A binder at this site had to cover exposed hydrophobic and aromatic side chains while accommodating the acidic and basic groups among them, which are costly to take out of water without a partner. The target was a DUF1488 domain-containing protein from Gammaproteobacteria, and the binder an antibody Fv. All structures and outcomes here are a model's predictions, plausible but untested by experiment.

Target sequence: MEFEDAASWDDKFSGVKFAAKAAGKRYIFAVSRSALIDFFQTADTKEQAFLNFEENRSRFERLATRRVVEEKLPHDDGPIVITYLICIEYQL

Starting Fv: VH: QVQLVQSGAEVKKPGSSVKVSCKASGGSSRMRYAHWVRQAPGQGLEWMGEIDLQSGDTDYNQRFKGRVTITADESTSTAYMELSSLRSEDTAVYYCARSYGPRRTAPILIWGQGTLVTVSS VL: DIVMTQTPLSLSVTPGQPASISCRSSQSLQDDDGETYLHWYLQKPGQSPQLLIYEGFFRKSGVPDRFSGSGSGTDFTLKISRVEAEDVGVYYCMQTLESPYTFGQGTKLEIK

Here is the predicted structure of the unmutated complex.
Amino acid sequence: MEFEDAASWDDKFSGVKFAAKAAGKRYIFAVSRSALIDFFQTADTKEQAFLNFEENRSRFERLATRRVVEEKLPHDDGPIVITYLICIEYQL
Amino acid sequence: QVQLVQSGAEVKKPGSSVKVSCKASGGSSRMRYAHWVRQAPGQGLEWMGEIDLQSGDTDYNQRFKGRVTITADESTSTAYMELSSLRSEDTAVYYCARSYGPRRTAPILIWGQGTLVTVSS
Amino acid sequence: DIVMTQTPLSLSVTPGQPASISCRSSQSLQDDDGETYLHWYLQKPGQSPQLLIYEGFFRKSGVPDRFSGSGSGTDFTLKISRVEAEDVGVYYCMQTLESPYTFGQGTKLEIK
């Protein structure tokens, strides 16, 4: 997957969105605030959550790739959500 | 992969106590809460309580009015549930289960195989 | 205590047809930040319960995409788009907003 450099906070979702392209298809991923705060056990703020993503971005990108491949997830069924439980199960 | 293995079935007389064990293998330090849930024959699920494996703090369903005690032994990765003053209505399958911390509100994720406790004279 | 009410209590479905199970709570299961404390479990015959949908909407890994969760506030729904023979069992909703945690009465799904 070719990950786009941009990542942004989505207030409605309360988490970080980022995207990748593969085989002409664009996948949108969303990492929940709870995934970012609870997995890394840091202060519960938007700023800290975003920092947790940025400092660990390559790990989230590998997890996202692995999810799409192993679960055969579609690109067009809304954002692929990465929750705290997903982080645990995929050994972030 | 976390697995929860419970102690075997028990037959008890009214007025006695039962202590069911639940050993975790392959666990993670993130698996912070141990729960006990029971199911009477042909009936639904009933949450009995939980223990925070990190702090030792417990939280019980008041429906049991102090008859339930949940403990854990960190050295053996085993949680216990003791139910006292048994009645015939306590005949049920007793499940142990786990949820991840830090939040107590996380879903129960992993369940043991269940332990049948039969209370009869 | 938060009371969880499931409807229907029993459901008989022809294979390949959809099924829908409702769960109503006596108070909102969503907090101020929009977190949802409602989960769905399936107990197959002779087995322990297994998590299907957590936090209202998210499928547990390995759960087929024919299962979906929806709802808000006090009203939540589990939908199975095409029922298969392996889906038989009892479905429970559960709240973890506040102690004591409580389940719905269960919905028994059978194949016609």

Numbering runs sequentially along each chain. Binder residues carry VH or VL, and all others belong to the target. Each variant was compared with its parent, the best design up to that point.

## VH 30, VL 35 and VL 54

VH R30G + VL E35Y + VL Y54A was predicted to diminish binding sharply. VH R30 had hydrogen-bonded to the F39 backbone and lain against F39 and I88, while VL E35 only grazed S34. VL Y54, a framework residue, had covered T83 and L85 and hydrogen-bonded to T83. The variant could not be placed reliably, perhaps because two large contacting side chains were gone.

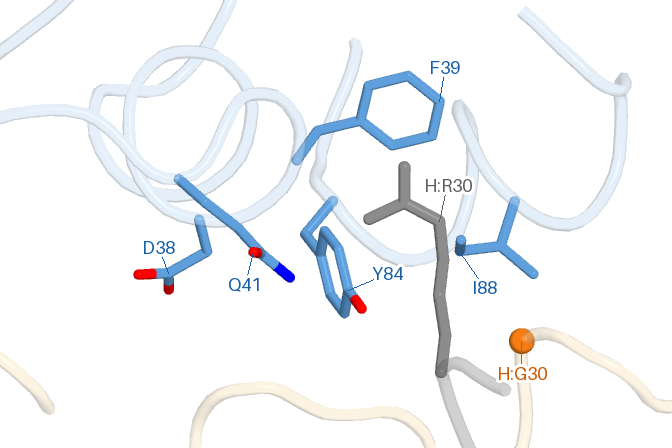
VH R30G is shown near F39 and I88, with the old side chain gray, the new orange and target residues blue. Only one of the repeated predictions is pictured each time, with dashes for its possible hydrogen bonds; the text goes by what most predictions agree on, which may be fewer bonds.

## VH 101 and VL 54

With VH G101P + VL Y54I, computed binding went down steeply, and no dependable pose emerged. The backbone of VH G101, in CDR-H3, had hydrogen-bonded to Y84. Proline restricts the backbone and isoleucine lacks the tyrosine's hydroxyl, so either could have been responsible.

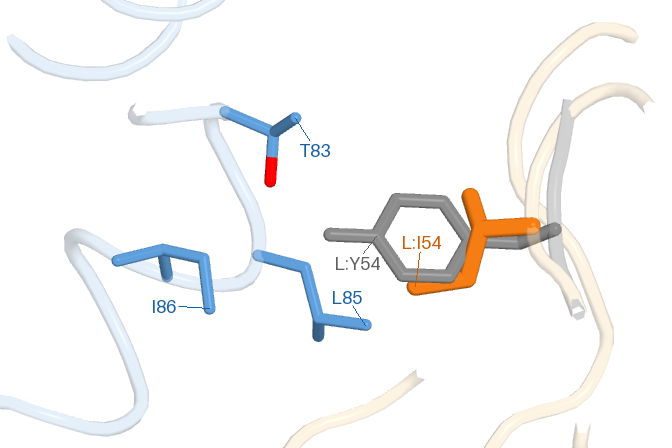
VL Y54I is shown near T83 and L85, with the variant laid onto the parent's pose.

## VH 102 and VH 103

VH P102E + VH R103N underperformed badly in silico. In CDR-H3, the proline had rested on D38 and Y84, and the arginine had formed a salt bridge with D38. Glutamate gained hydrogen bonds to Q41 and Y84, but asparagine hardly reached D38. That aspartate thus lost its counter-charge and acquired an acidic neighbour, which probably outweighed the new bonds.

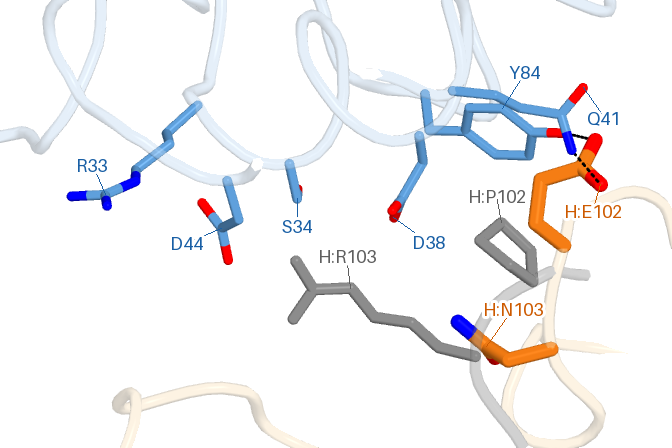
VH P102E + VH R103N is shown with D38, Q41 and Y84.

## VH 30, VL 54 and VL 58

VH R30Y + VL Y54I + VL F58I was far inferior by the score. VL F58, in CDR-L2, had covered V81 and T83, so both aromatic rings on T83 disappeared, along with the arginine at F39. Without a trustworthy pose, the cause remained uncertain.

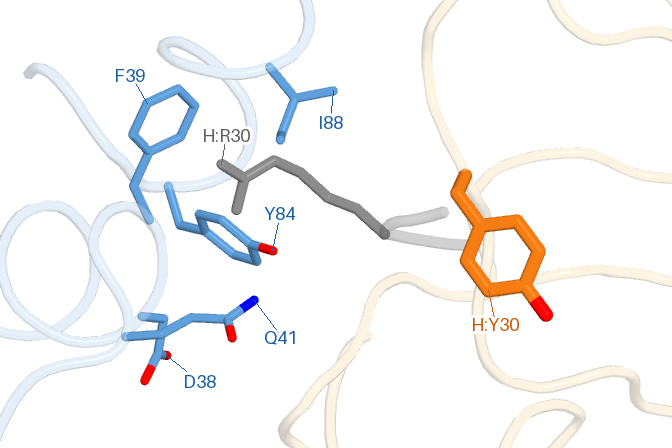
VH R30Y is shown near F39 and I88, superposed on the parent's pose.

## VL 54 and VL 61

VL Y54N + VL S61Y was predicted to bind much more weakly. VL S61 had hydrogen-bonded to E89. Tyrosine may have been too bulky there, or asparagine too small and polar to cover T83 and L85, but the modelled complex was too uncertain to tell.

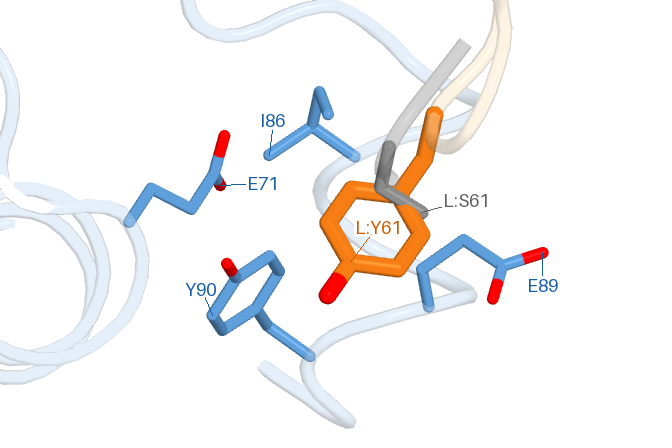
VL S61Y is shown with E71, E89 and Y90.

## VH 100 and VL 61

Computed binding fell a long way with VH Y100W + VL S61N. Tryptophan kept the CDR-H3 tyrosine's contacts with L85 and I88 and added Y84. Asparagine lost the serine's hydrogen bond and merely brushed E71, E89 and Y90. The lost bond or the larger ring could each have carried a cost.

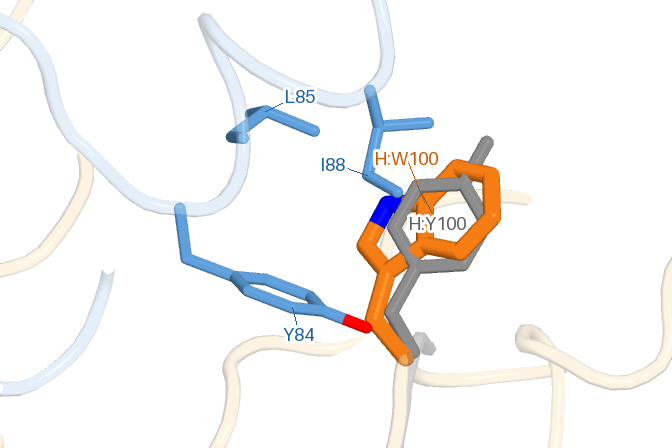
VH Y100W is shown with Y84, L85 and I88.

## VH 30 and VH 100

VH R30N + VH Y100W also underperformed heavily in silico, leaving no convincing pose. Both original residues had touched I88. Asparagine probably lacked the arginine's reach toward F39, although the tryptophan could not be cleared of blame.

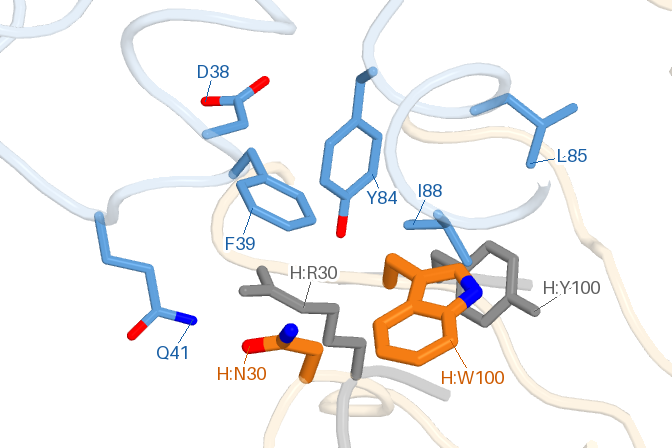
VH R30N + VH Y100W is shown with F39, L85 and I88.

## VH 102 and VL 61

VH P102N + VL S61D was predicted to diminish binding greatly. It removed the rigid proline beside D38 and Y84 and put an acid where serine had bonded to E89. A looser loop and charge repulsion were both plausible, though no reliable structure supported either.

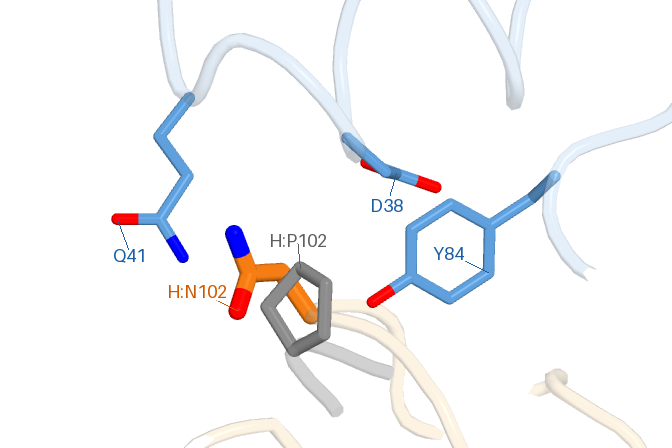
VH P102N is shown with D38, Q41 and Y84.

## VH 106 and VL 34

VH A106G + VL G34N was predicted to boost binding, and this variant became the parent. Neither position had made steady contact before. Afterwards the CDR-L1 asparagine lightly touched K12, while the CDR-H3 glycine still had no partner. So small a change in contacts did not explain the gain.

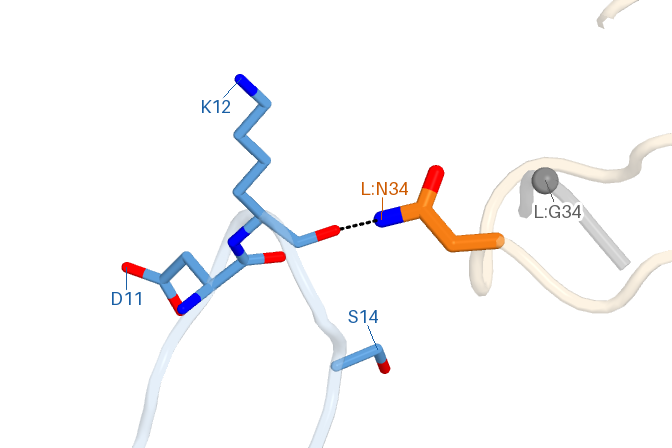
VL G34N is shown near D11, K12 and S14.

## VL 60

VL K60E alone sent computed binding far down, and the Fv could no longer be placed with confidence. The CDR-L2 lysine had formed a salt bridge with E89. Reversing its charge probably set two carboxylates against each other.

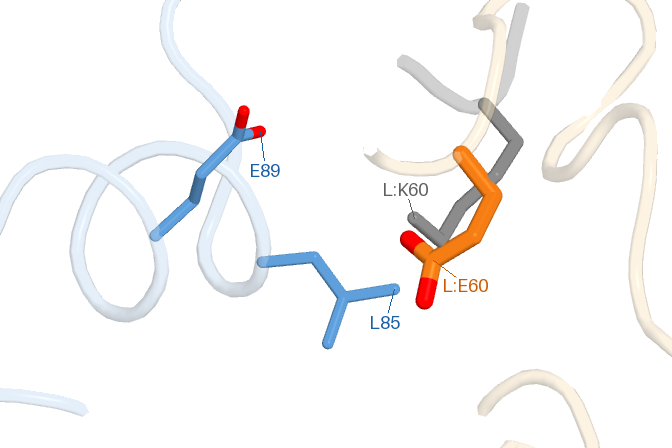
VL K60E is shown with L85 and E89.

## VH 102, VH 103 and VL 58

VH P102Y + VH R103H + VL F58L was inferior by the score. Tyrosine lay against D38 and Q41. Histidine gave up the arginine's salt bridges, which in this parent reached D38 and D44, for contact with I37 and D44 and hydrogen bonds to D38 and the T42 backbone. VH R104 gained contacts with S34 and D38 but approached the positive R33, VH G101 lost its bond to Y84, and VL L58 only skimmed V81 and T83. The rearranged interface apparently did not repay its losses.

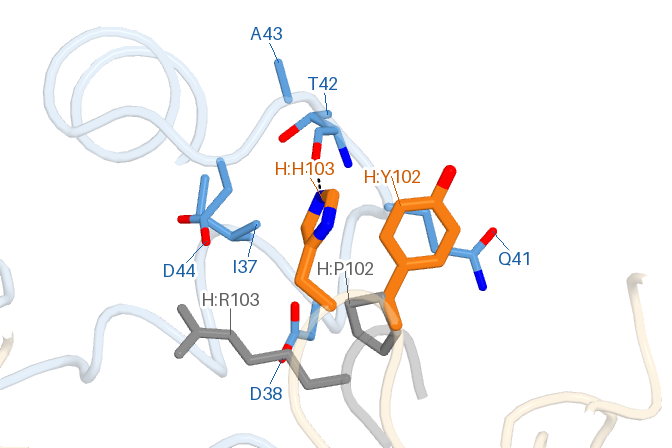
VH P102Y + VH R103H is shown near D38, Q41 and D44, with the parent laid onto the new pose.

## VL 35

VL E35D left computed binding about level and was not kept. The shorter acid lost a faint contact with S34, and VL D33 no longer sat close to the like-charged D44. Either these changes mattered little or they cancelled.

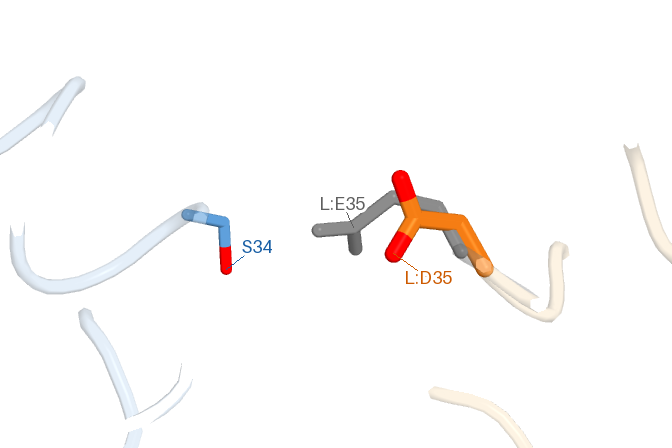
VL E35D is shown with S34.

## VL 33

VL D33W was predicted to bind more tightly and was carried forward. In place of an acid near D44, CDR-L1 now had an indole lying against W9, S14 and R33, plus a hydrogen bond from its backbone to S14. VL E35 also gained a bond to the S34 backbone. Since easing the same repulsion had brought no net gain in the previous variant, the new contacts seemed the likelier cause.

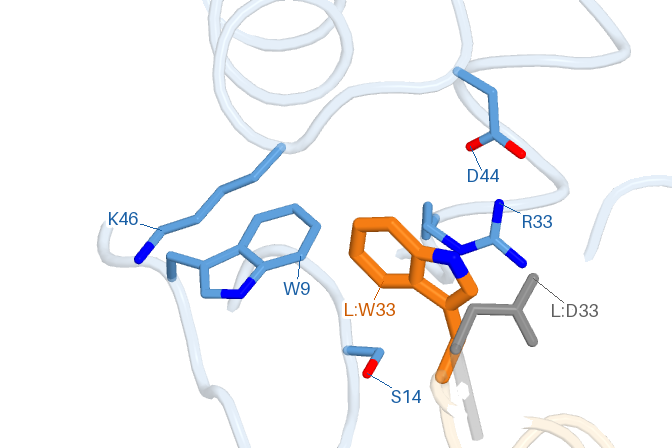
VL D33W is shown with W9, S14, R33 and D44.

## VH 101 and VL 54 revisited

VH G101Y + VL Y54L was far inferior by the score and gave no credible pose. Leucine, though hydrophobic, could not supply the hydroxyl that bonded to T83, and a ring in place of glycine may have crowded the backbone's approach to Y84.

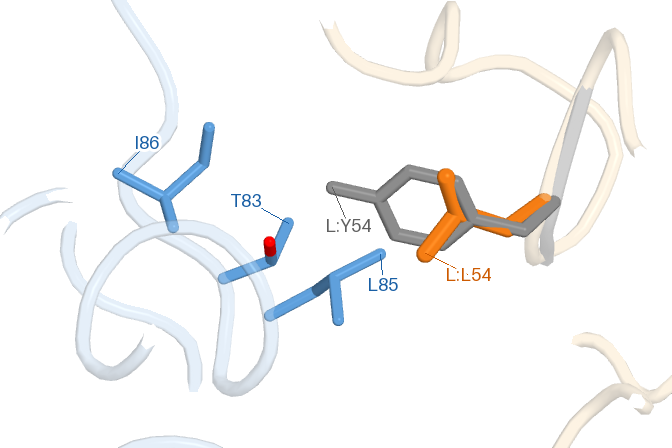
VL Y54L is shown near T83 and L85, overlaid on the parent's pose.

## VH 109

VH L109T outperformed the parent in silico and replaced it. Both leucine and threonine touched L85 from this CDR-H3 position. The contacts offered no reason why the smaller, more polar side chain did better.

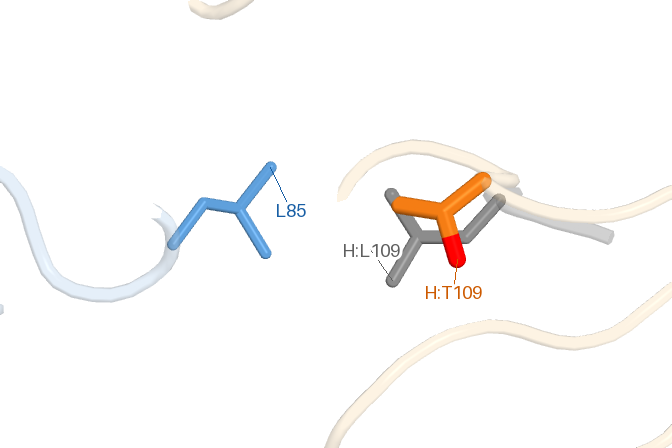
VH L109T is shown with L85.

## VH 34

VH A34S made no appreciable difference to predicted binding, and the parent stood. Neither residue at this CDR-H1 position held a steady contact with the target, consistent with the neutral result.

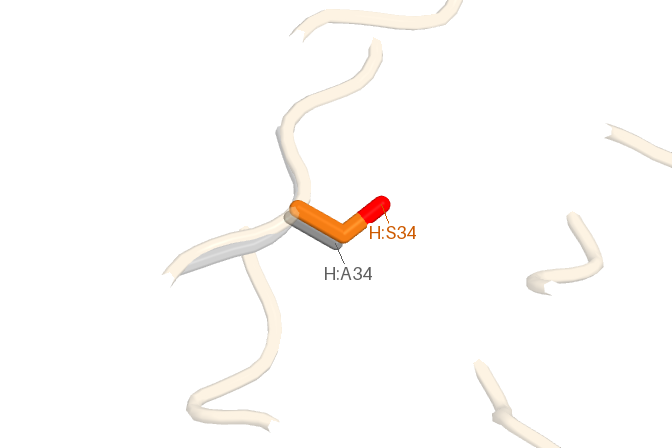
VH A34S is shown with no target residue close enough to draw.

## VL 60, VL 97 and VL 101

Computed binding went up with VL K60F + VL L97Y + VL Y101E, and all three were kept. Phenylalanine traded the salt bridge to E89 for hydrophobic contact with L85. The two CDR-L3 positions had no steady contact before or after, but indirect contributions could not be excluded. The bridge was dispensable here, suggesting that VL K60E had suffered from its negative charge.

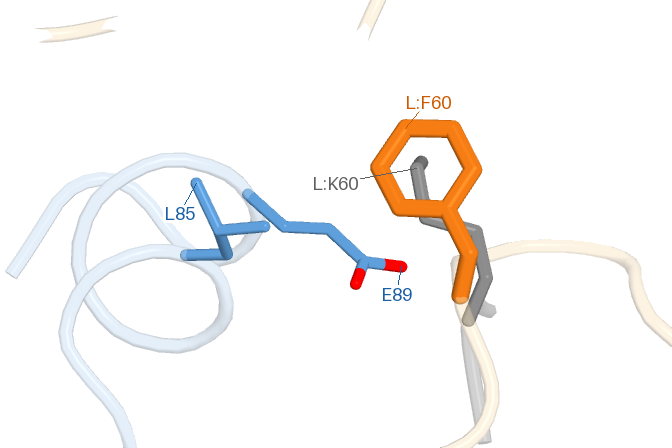
VL K60F is shown with L85 and E89.

## VL 31 and VL 61

VL D31M + VL S61V was predicted to bind more weakly. Methionine lost the aspartate's marginal contact with R33, and valine sat against E89 without the serine's hydrogen bond. Covering a carboxylate with a nonpolar group was a plausible penalty, though it was not isolated.

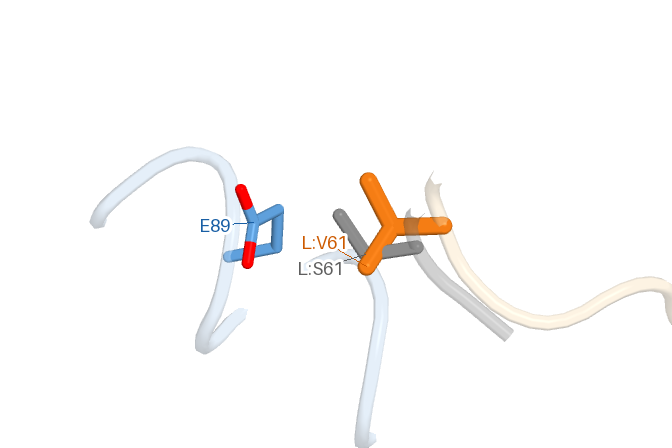
VL S61V is shown with E89.

## The resulting design

The best design combined VH A106G + VH L109T with VL D33W + VL G34N + VL K60F + VL L97Y + VL Y101E. It was far superior to the start by the score, with a confidently modelled interface.

Final Fv: VH: QVQLVQSGAEVKKPGSSVKVSCKASGGSSRMRYAHWVRQAPGQGLEWMGEIDLQSGDTDYNQRFKGRVTITADESTSTAYMELSSLRSEDTAVYYCARSYGPRRTGPITIWGQGTLVTVSS VL: DIVMTQTPLSLSVTPGQPASISCRSSQSLQDDWNETYLHWYLQKPGQSPQLLIYEGFFRFSGVPDRFSGSGSGTDFTLKISRVEAEDVGVYYCMQTYESPETFGQGTKLEIK

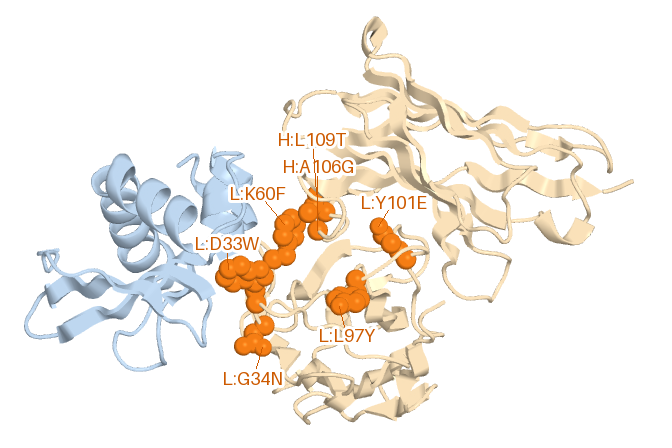
The final complex is shown with the target pale blue, the binder pale orange and side chains that differ from the start as orange spheres.

## What the target wanted

The predictions favored aromatic cover over V81, T83, L85 and I88, supplied by VL Y54, VL F58, VL F60 and VH Y100, with the smaller VH T109 alongside. They also favored tryptophan at VL 33 against W9, S14 and R33. Beside it in the final model, VL N34 bonded to the K12 backbone and VL E35 paired with R33.

Elsewhere the favored design kept a long arginine at VH 30 for F39, glycine at VH 101 for Y84, and proline at VH 102 against D38 and Q41. Arginine at VH 103 supplied a positive charge for D38, and serine at VL 61 a small hydrogen-bond donor for E89.

The clearest thing to avoid was an acid at VL 60, near E89. Every variant that replaced VH R30, any of VH 100 to 103, VL Y54, VL F58 or VL S61 also lost predicted binding. Those substitutions always came in combination, so the predictions favored keeping these residues without showing that each was essential.